Tuning an antibody Fv against a DPANN group protein

The target is a cytosolic fatty-acid binding proteins domain-containing protein from the DPANN group, or possibly one domain of it: MIYIIDSYAWVEYFLGSKKGEILKKLFLDSQNRFLTVECCLAEIKGWTLKNNQNFDEILKIIRANSTIMKIEEKDWISAAEHRFTQRKTQSDFGLIDAVLLTKQQALQCLIISRDKHFRGLKNVVFMG

The starting antibody Fv, numbered sequentially along each chain, is: VH: EVTLKESGPALVKPTQTLTLTCTFSGFGGSPSDIHIGWIRQPPGKALEWLANILRFNVKMYNPSLKNRLTISKDTSKNQVVLTMTNMDPVDTATYYCARLVLHFGDVWGQGTMVTVSS VL: DIQMTQSPSSLSASVGDRVTITCLASEDVDDDLAWYQQKPGKAPKLLIYAADKLQSGVPSRFSGSGSGTDYTLTISSLQPEDFATYYCQQVEEFPHTFGGGTKVEIK

In silico complex, binder last:
Amino acid sequence: MIYIIDSYAWVEYFLGSKKGEILKKLFLDSQNRFLTVECCLAEIKGWTLKNNQNFDEILKIIRANSTIMKIEEKDWISAAEHRFTQRKTQSDFGLIDAVLLTKQQALQCLIISRDKHFRGLKNVVFMG
Amino acid sequence: EVTLKESGPALVKPTQTLTLTCTFSGFGGSPSDIHIGWIRQPPGKALEWLANILRFNVKMYNPSLKNRLTISKDTSKNQVVLTMTNMDPVDTATYYCARLVLHFGDVWGQGTMVTVSS
Amino acid sequence: DIQMTQSPSSLSASVGDRVTITCLASEDVDDDLAWYQQKPGKAPKLLIYAADKLQSGVPSRFSGSGSGTDYTLTISSLQPEDFATYYCQQVEEFPHTFGGGTKVEIK
Repeated sequence: MIYIIDSYAWVEYFLGSKKGEILKKLFLDSQNRFLTVECCLAEIKGWTLKNNQNFDEILKIIRANSTIMKIEEKDWISAAEHRFTQRKTQSDFGLIDAVLLTKQQALQCLIISRDKHFRGLKNVVFMG
Repeated sequence: EVTLKESGPALVKPTQTLTLTCTFSGFGGSPSDIHIGWIRQPPGKALEWLANILRFNVKMYNPSLKNRLTISKDTSKNQVVLTMTNMDPVDTATYYCARLVLHFGDVWGQGTMVTVSS
Repeated sequence: DIQMTQSPSSLSASVGDRVTITCLASEDVDDDLAWYQQKPGKAPKLLIYAADKLQSGVPSRFSGSGSGTDYTLTISSLQPEDFATYYCQQVEEFPHTFGGGTKVEIK
């Protein structure tokens, strides 16, 4: 299975929380592959700044366990359409969340997240 | 199996820096993967969480003490070190280290009493 | 911060009594709650984790229950070795806060 890991899922994993155990178990299966969208690195850096963590050490773990996926101009444009659609039922649906949906649909893969915006969406492993 | 022992000074003067060491043994995994927390207990009072150090060198501090605490791991010595700056008599307590599993302290050291007095 | 309020702060009981200790969280802690036993001069000992799961080696007379903000430790038949102070702790959110403790004394 191919999984896109969002920033909140990474944070739960680093914190060693009950929710983060879901991701830990998925890493143990060598048949699984993991992706991190590059804009999530900015969100994770933000978390490290707020919590006095060493981002360079965190980034090494992200790179060791996933492939950093670039966001192209076409992905940002498509994300605007996904965001518009999702905001019909979730008025606070963000642009980064929409980029994750865009990549998930383009790659026909799963998203791992604890973000409430993904609860109940297709092909989401919700950490709830 | 897993055992923990705290070490450090029994007496510290006000304004000095306290350094406590938690030595662990019997941990079956890599020493870098152990999760250790520090908790203190003033005489006759409740337990207070101080800091955790997790795998990947992830650290969390009690916000009320954030600027005074530093936690680190020396995996070559099977040790976790806590430093606490600017000690005050209200910091007089028994200090414990504990091995954490999903943040629960499932194994504790015996504790070390630290008195802060002139 | 999530505040943990334990009640009662102390109680007196006889061997064989059923003892109930409560812990009220200021916010939902999603069963991320532990109960510890502490005897004088000793370190705390984990009894219950994840609200209702018995730690290995702990007698079955100890049980945990509750959900959300309200949690309970029950000792079904108090034994002489159970006279101690009991603490709850939430681990849902940093800082991982403890309750004020409940001292169980011999009557």

All structures and outcomes here come from computed predictions, not from measurements.

1. Is heavy R55I likely to make the antibody stickier toward the target? No, it is predicted to be far less sticky. In the starting design, our first template, heavy Arg55 in CDR-H2 sits near the like charge of target Lys24. Isoleucine removes that repulsion, yet the candidate has no reliable modelled pose. The contacts do not explain the drop, though the site may prefer a polar side chain.

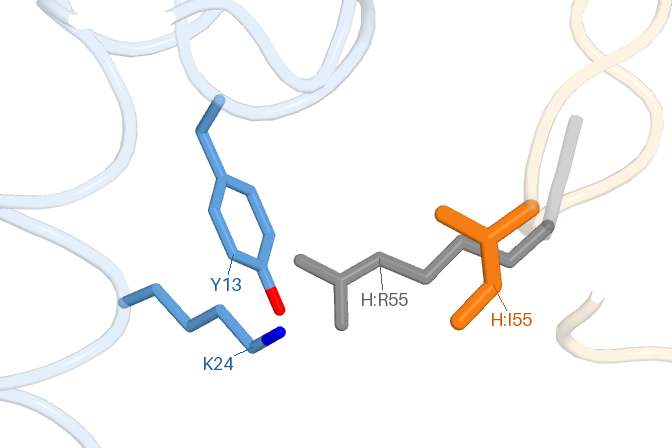
Heavy R55I is shown with the old side chain in gray, the new one in orange, and target Tyr13 and Lys24 in blue. Only one of the repeated predictions is pictured each time, with dashes for its possible hydrogen bonds; only those that persist from model to model count as bonds in the text.

2. Would heavy N57A + light D32Y impair recognition of the target? Yes, predicted recognition is greatly impaired. In the template, heavy Asn57 in CDR-H2 hydrogen-bonds to target Glu57, and light Asp32 in CDR-L1 forms a salt bridge with target Lys18. Alanine lacks the polar group and tyrosine lacks the charge. The candidate cannot be placed with confidence, and either substitution could be responsible.

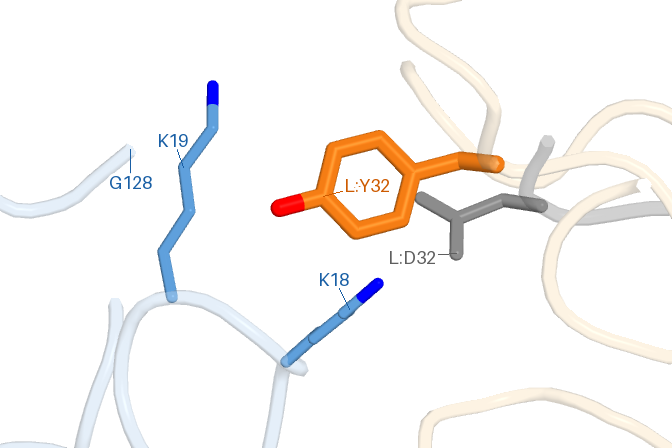
Light D32Y is shown with target Lys18, Lys19 and Gly128.

3. Does binding survive heavy H103L + light D32W intact? No, it is predicted to weaken sharply. Heavy His103 in CDR-H3 hydrogen-bonds to the backbone of target Leu15, which a leucine side chain cannot do. Tryptophan puts a bulky, neutral ring where light Asp32 pairs with target Lys18. No dependable pose emerges, so the loss of polar partners is only a plausible cause.

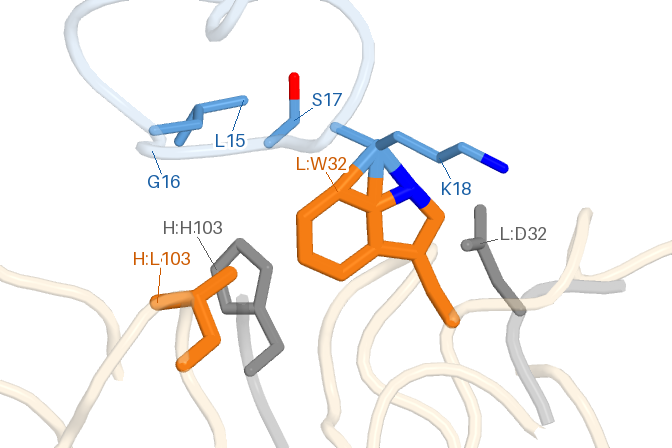
Light D32W and heavy H103L appear with target Leu15, Gly16, Ser17 and Lys18.

4. Does heavy R55L leave binding unchanged? No, computed binding falls a long way. Like isoleucine, leucine removes the positive charge near target Lys24 and leaves the antibody's placement uncertain. The similar results suggest that relieving this repulsion is not enough when the replacement offers the lysine only hydrocarbon.

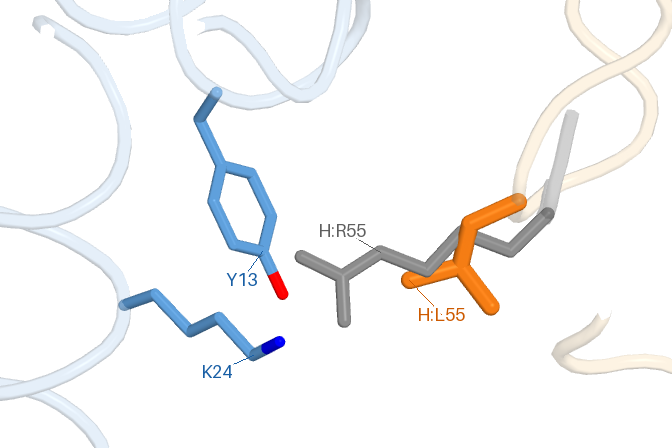
Heavy R55L is drawn with target Tyr13 and Lys24.

5. Is heavy H103T + light D32Y likely to tighten the antibody's hold? No, the predicted hold is looser, with no convincing pose. Threonine is polar but may be too short to reach the backbone of target Leu15 as heavy His103 does. Tyrosine again removes the charge that light Asp32 presents to target Lys18. Every candidate lacking that aspartate has done worse so far, but each also carries another substitution.

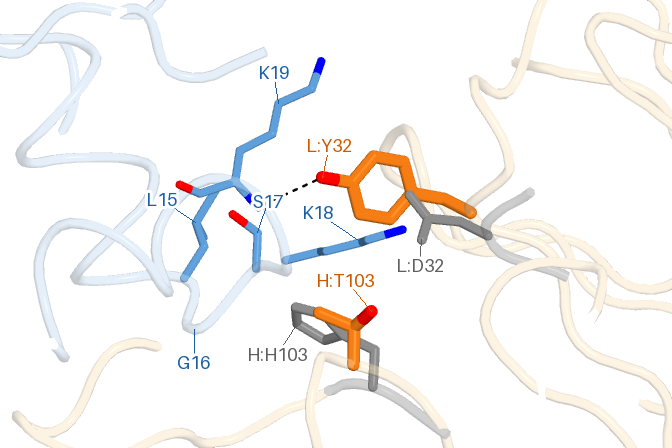
Light D32Y and heavy H103T are shown with the target stretch from Leu15 to Lys19.

6. Would light D30F impair recognition? Yes, modelled recognition suffers. Light Asp30 in CDR-L1 engages target Lys18 through a backbone hydrogen bond and a salt bridge. Phenylalanine cannot supply the charge, and the candidate's pose is too uncertain to interpret. An acidic side chain probably suits this lysine-rich patch better than an aromatic one. The starting design remains the template.

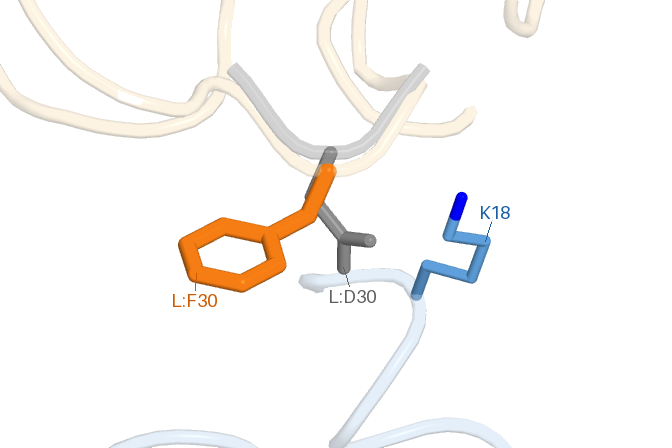
Light D30F appears with target Lys18.

7. Does binding come through light F94L intact? Yes, it is predicted to stay about the same. Light Phe94 in CDR-L3 only grazes target Leu15, and the smaller leucine makes no lasting contact with the target. So marginal a contact apparently costs little to lose. With no gain, the substitution is not kept.

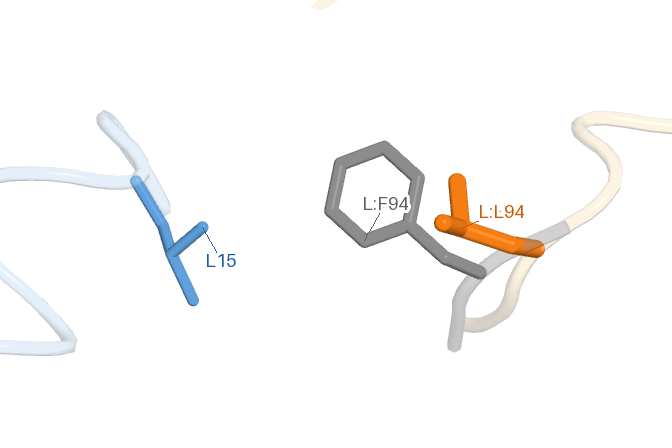
Light F94L is drawn with target Leu15.

8. Does heavy L102M leave binding unchanged? No, predicted binding goes up. Heavy Leu102 in CDR-H3 rests against target Glu21, whereas methionine also reaches target Ser17 and Lys18. Its longer, unbranched chain probably follows this surface more closely. Elsewhere, heavy His103 settles against target Leu15 and Ser17, and light Asp32 gains a salt bridge to target Lys19. The candidate improves despite losing the heavy Asn57 hydrogen bond to target Glu57, the heavy Val58 contact with target Phe14, and the light Asp30 salt bridge to target Lys18. It becomes the template.

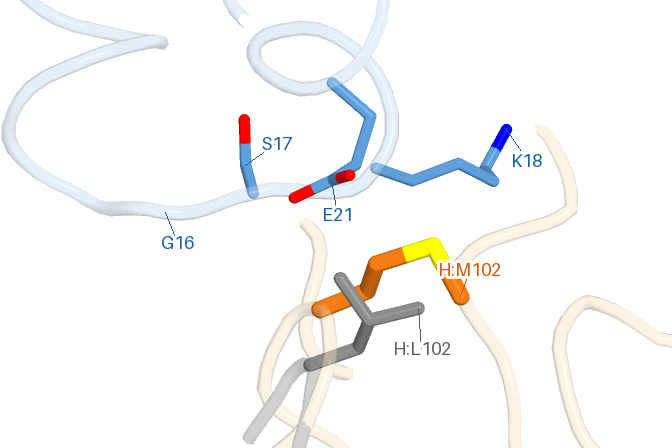
Heavy L102M is shown with target Gly16, Ser17, Lys18 and Glu21.

9. Is light D32N likely to make the antibody stickier? No, it is expected to be less sticky. Light Asp32 forms salt bridges with target Lys18 and Lys19, while asparagine merely brushes Lys18. Heavy Arg55 also loses touch with target Tyr13, and heavy Met102 with target Ser17. Asparagine has nearly the shape of aspartate, so this lone substitution points to the negative charge as what matters.

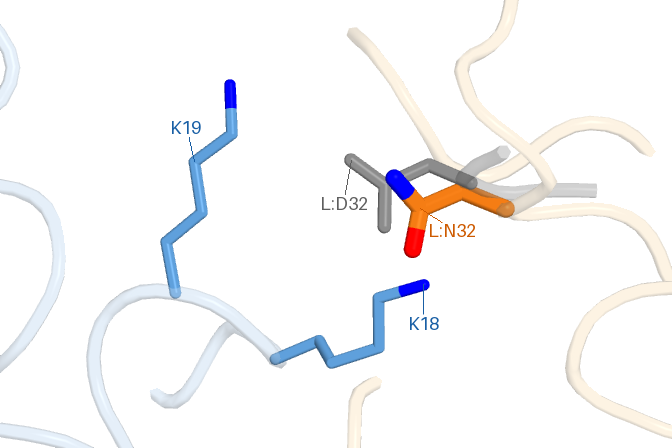
Light D32N appears with target Lys18 and Lys19.

10. Would heavy R55L impair recognition in the template that carries heavy Met102? Yes, computed recognition is poorer. Heavy Arg55 here lies against target Tyr13 and is still close to target Lys24. Leucine makes only glancing contact with target Phe14. The hydrophobic side chain seems to find little to grip, and it cannot pair with the nearby lysine.

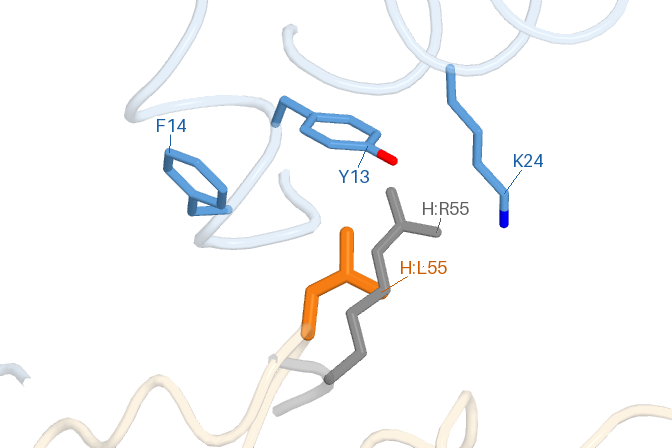
Heavy R55L is drawn with target Tyr13, Phe14 and Lys24.

11. Does binding survive heavy R55E + heavy H103N intact? Yes, and it is predicted to improve. Heavy Glu55 gives up the arginine's contact with target Tyr13 but turns the repulsion with target Lys24 into a salt bridge. Heavy Asn103 keeps the hydrogen bond to the backbone of target Leu15, without the histidine's close fit against Leu15 and Ser17. The charge reversal is an appealing explanation, but neither substitution is tested alone, so the gain belongs to the pair. Both enter the template.

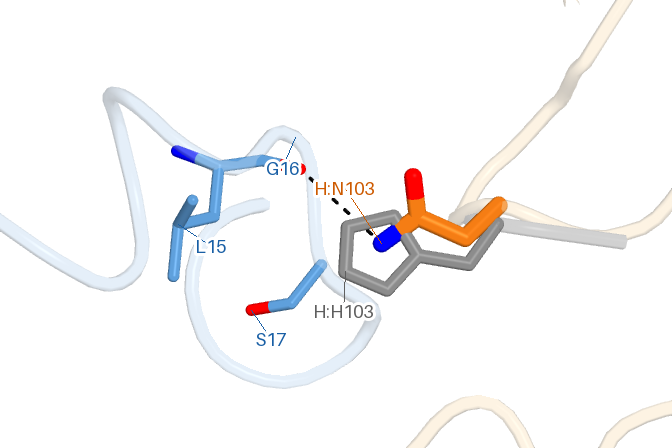
Heavy H103N is shown with target Leu15, Gly16 and Ser17.

12. Does heavy L54S leave binding unchanged? No, modelled binding rises. Heavy Leu54 in CDR-H2 leans on target Leu15. Serine keeps that contact and adds a hydrogen bond to the backbone of target Phe14. Heavy His35 now meets target Gly16 and heavy Val58 meets target Trp47, although heavy Asn103 loses its hydrogen bond to target Leu15. The small polar side chain may let the surfaces sit closer while anchoring the target's backbone. This candidate becomes the template.

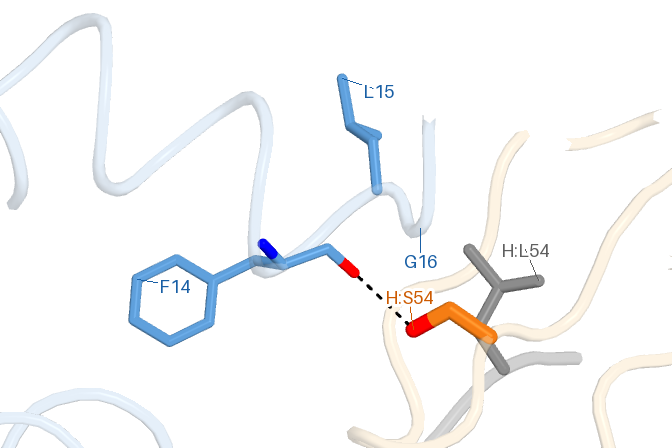
Heavy L54S appears with target Phe14, Leu15 and Gly16.

13. Is heavy S54V likely to strengthen the antibody's grip? No, the predicted grip is weaker. Valine still touches target Leu15 but has no hydroxyl to bond with the backbone of target Phe14. The contacts of heavy His35 with target Gly16 and heavy Val58 with target Trp47 disappear too. Leucine and valine both trail serine, which suggests that its hydroxyl, its small size or both are useful here.

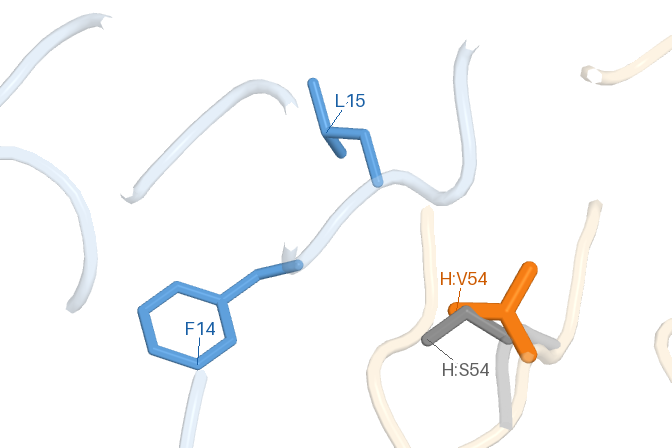
Heavy S54V is drawn with target Phe14 and Leu15.

14. Would heavy H35Q + light D32N impair recognition? Yes, recognition is predicted to decline. Heavy His35 in CDR-H1 fits against target Gly16, whereas glutamine only skims target Leu15 and Gly16. Light Asn32 reduces the aspartate's salt bridges with target Lys18 and Lys19 to faint contacts. Light D32N is unfavorable alone in candidate 9 and could account for this result, so the glutamine's own effect remains unclear.

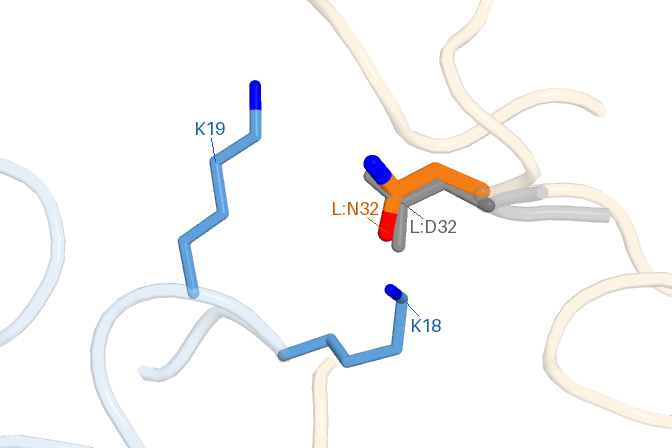
Light D32N is shown with target Lys18 and Lys19.

15. Does binding come through heavy F56M + heavy V58S intact? No, computed binding weakens. In CDR-H2, methionine reaches the same target residues as heavy Phe56, namely Tyr13, Phe14 and Ile61. Serine keeps the contact of heavy Val58 with target Phe14 and adds a hydrogen bond to its backbone, but loses target Trp47 and Gln53. The new bond may not repay a poorer hydrophobic fit, though the effects of the two substitutions cannot be separated.

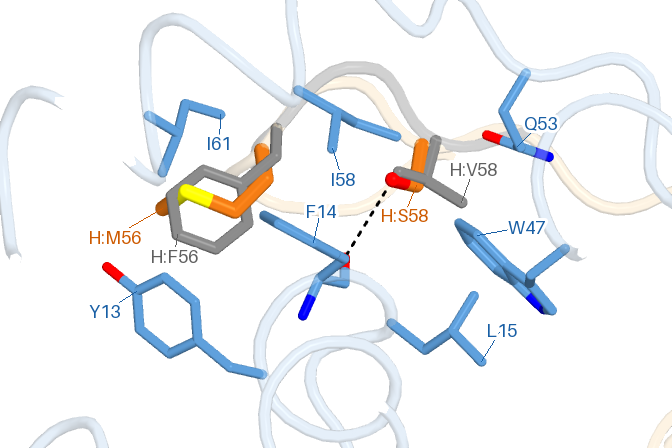
Heavy V58S and heavy F56M appear with target Tyr13, Phe14, Leu15, Trp47, Gln53, Ile58 and Ile61.

16. Does heavy M102G + light F94L leave binding unchanged? No, predicted binding goes down. Glycine trades the methionine's contacts with target Ser17, Lys18 and Glu21 for a hydrogen bond between its own backbone and that of Lys18. Light Leu94 loses the phenylalanine's contact with target Leu15. Light Asp30 gains a backbone hydrogen bond to target Lys19, but target Lys18 loses its salt bridge with light Asp32 and its contact with light Ala50. Candidate 7 makes glycine the likelier cause, although light Phe94 sits more firmly on the target in this template and may now matter more.

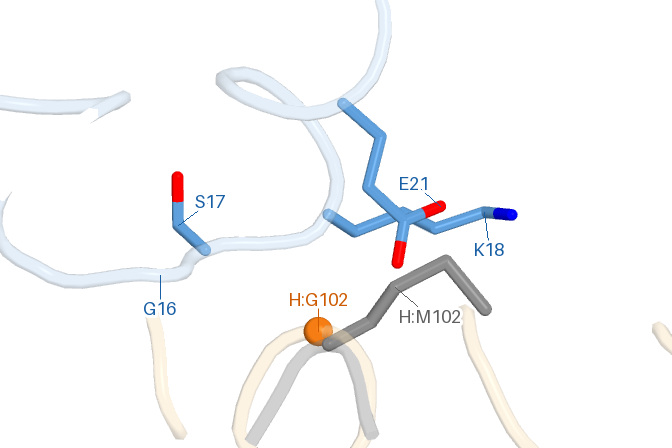
Heavy M102G is drawn with target Gly16, Ser17, Lys18 and Glu21.

The best design overall is candidate 12, which carries heavy L54S + R55E + L102M + H103N and an unchanged light chain. It is predicted to bind far better than the starting design, and its interface is modelled with confidence.

Its sequence is: VH: EVTLKESGPALVKPTQTLTLTCTFSGFGGSPSDIHIGWIRQPPGKALEWLANISEFNVKMYNPSLKNRLTISKDTSKNQVVLTMTNMDPVDTATYYCARLVMNFGDVWGQGTMVTVSS VL: DIQMTQSPSSLSASVGDRVTITCLASEDVDDDLAWYQQKPGKAPKLLIYAADKLQSGVPSRFSGSGSGTDYTLTISSLQPEDFATYYCQQVEEFPHTFGGGTKVEIK

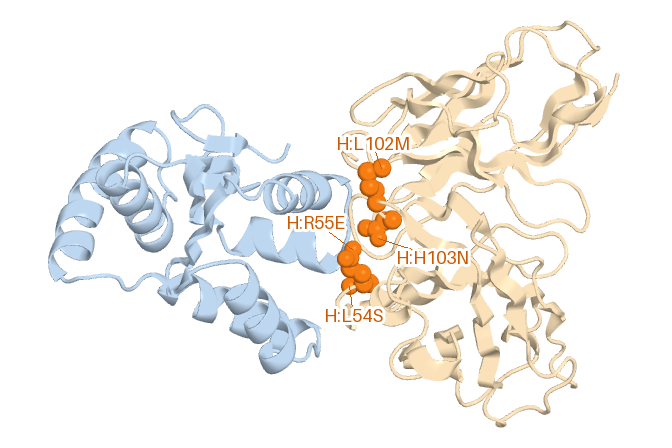
The whole final complex is shown with the target in pale blue, the antibody in pale orange, and the side chains that differ from the start as orange spheres.

What does this target want from a binder? At its basic residues, the predictions favor acidic partners. In the final complex, light Asp32 pairs with target Lys18 and Lys19, light Asp30 with target Lys19, light Glu92 with target Lys19 and Arg114, and heavy Glu55 with target Lys24. The case for charge is clearest at light Asp32, where even asparagine falls short.

On the target's hydrophobic patch, the predictions favor nonpolar cover. Heavy Phe56 lies against target Tyr13, Phe14 and Ile61, heavy Val58 against target Phe14 and Trp47, and heavy Met60 and light Phe94 against target Leu15. They also favor a small hydrogen-bonding residue at heavy position 54, facing the backbone of target Phe14, and a long, flexible one at heavy position 102, spanning target Ser17, Lys18 and Glu21.

The predictions argue against removing the CDR-L1 negative charges and against placing branched hydrophobic residues at heavy position 54 or 55. With less certainty, because the evidence comes from paired substitutions, they also disfavor giving up side-chain contact at heavy position 58 or 102 in exchange for a hydrogen bond to the target's backbone.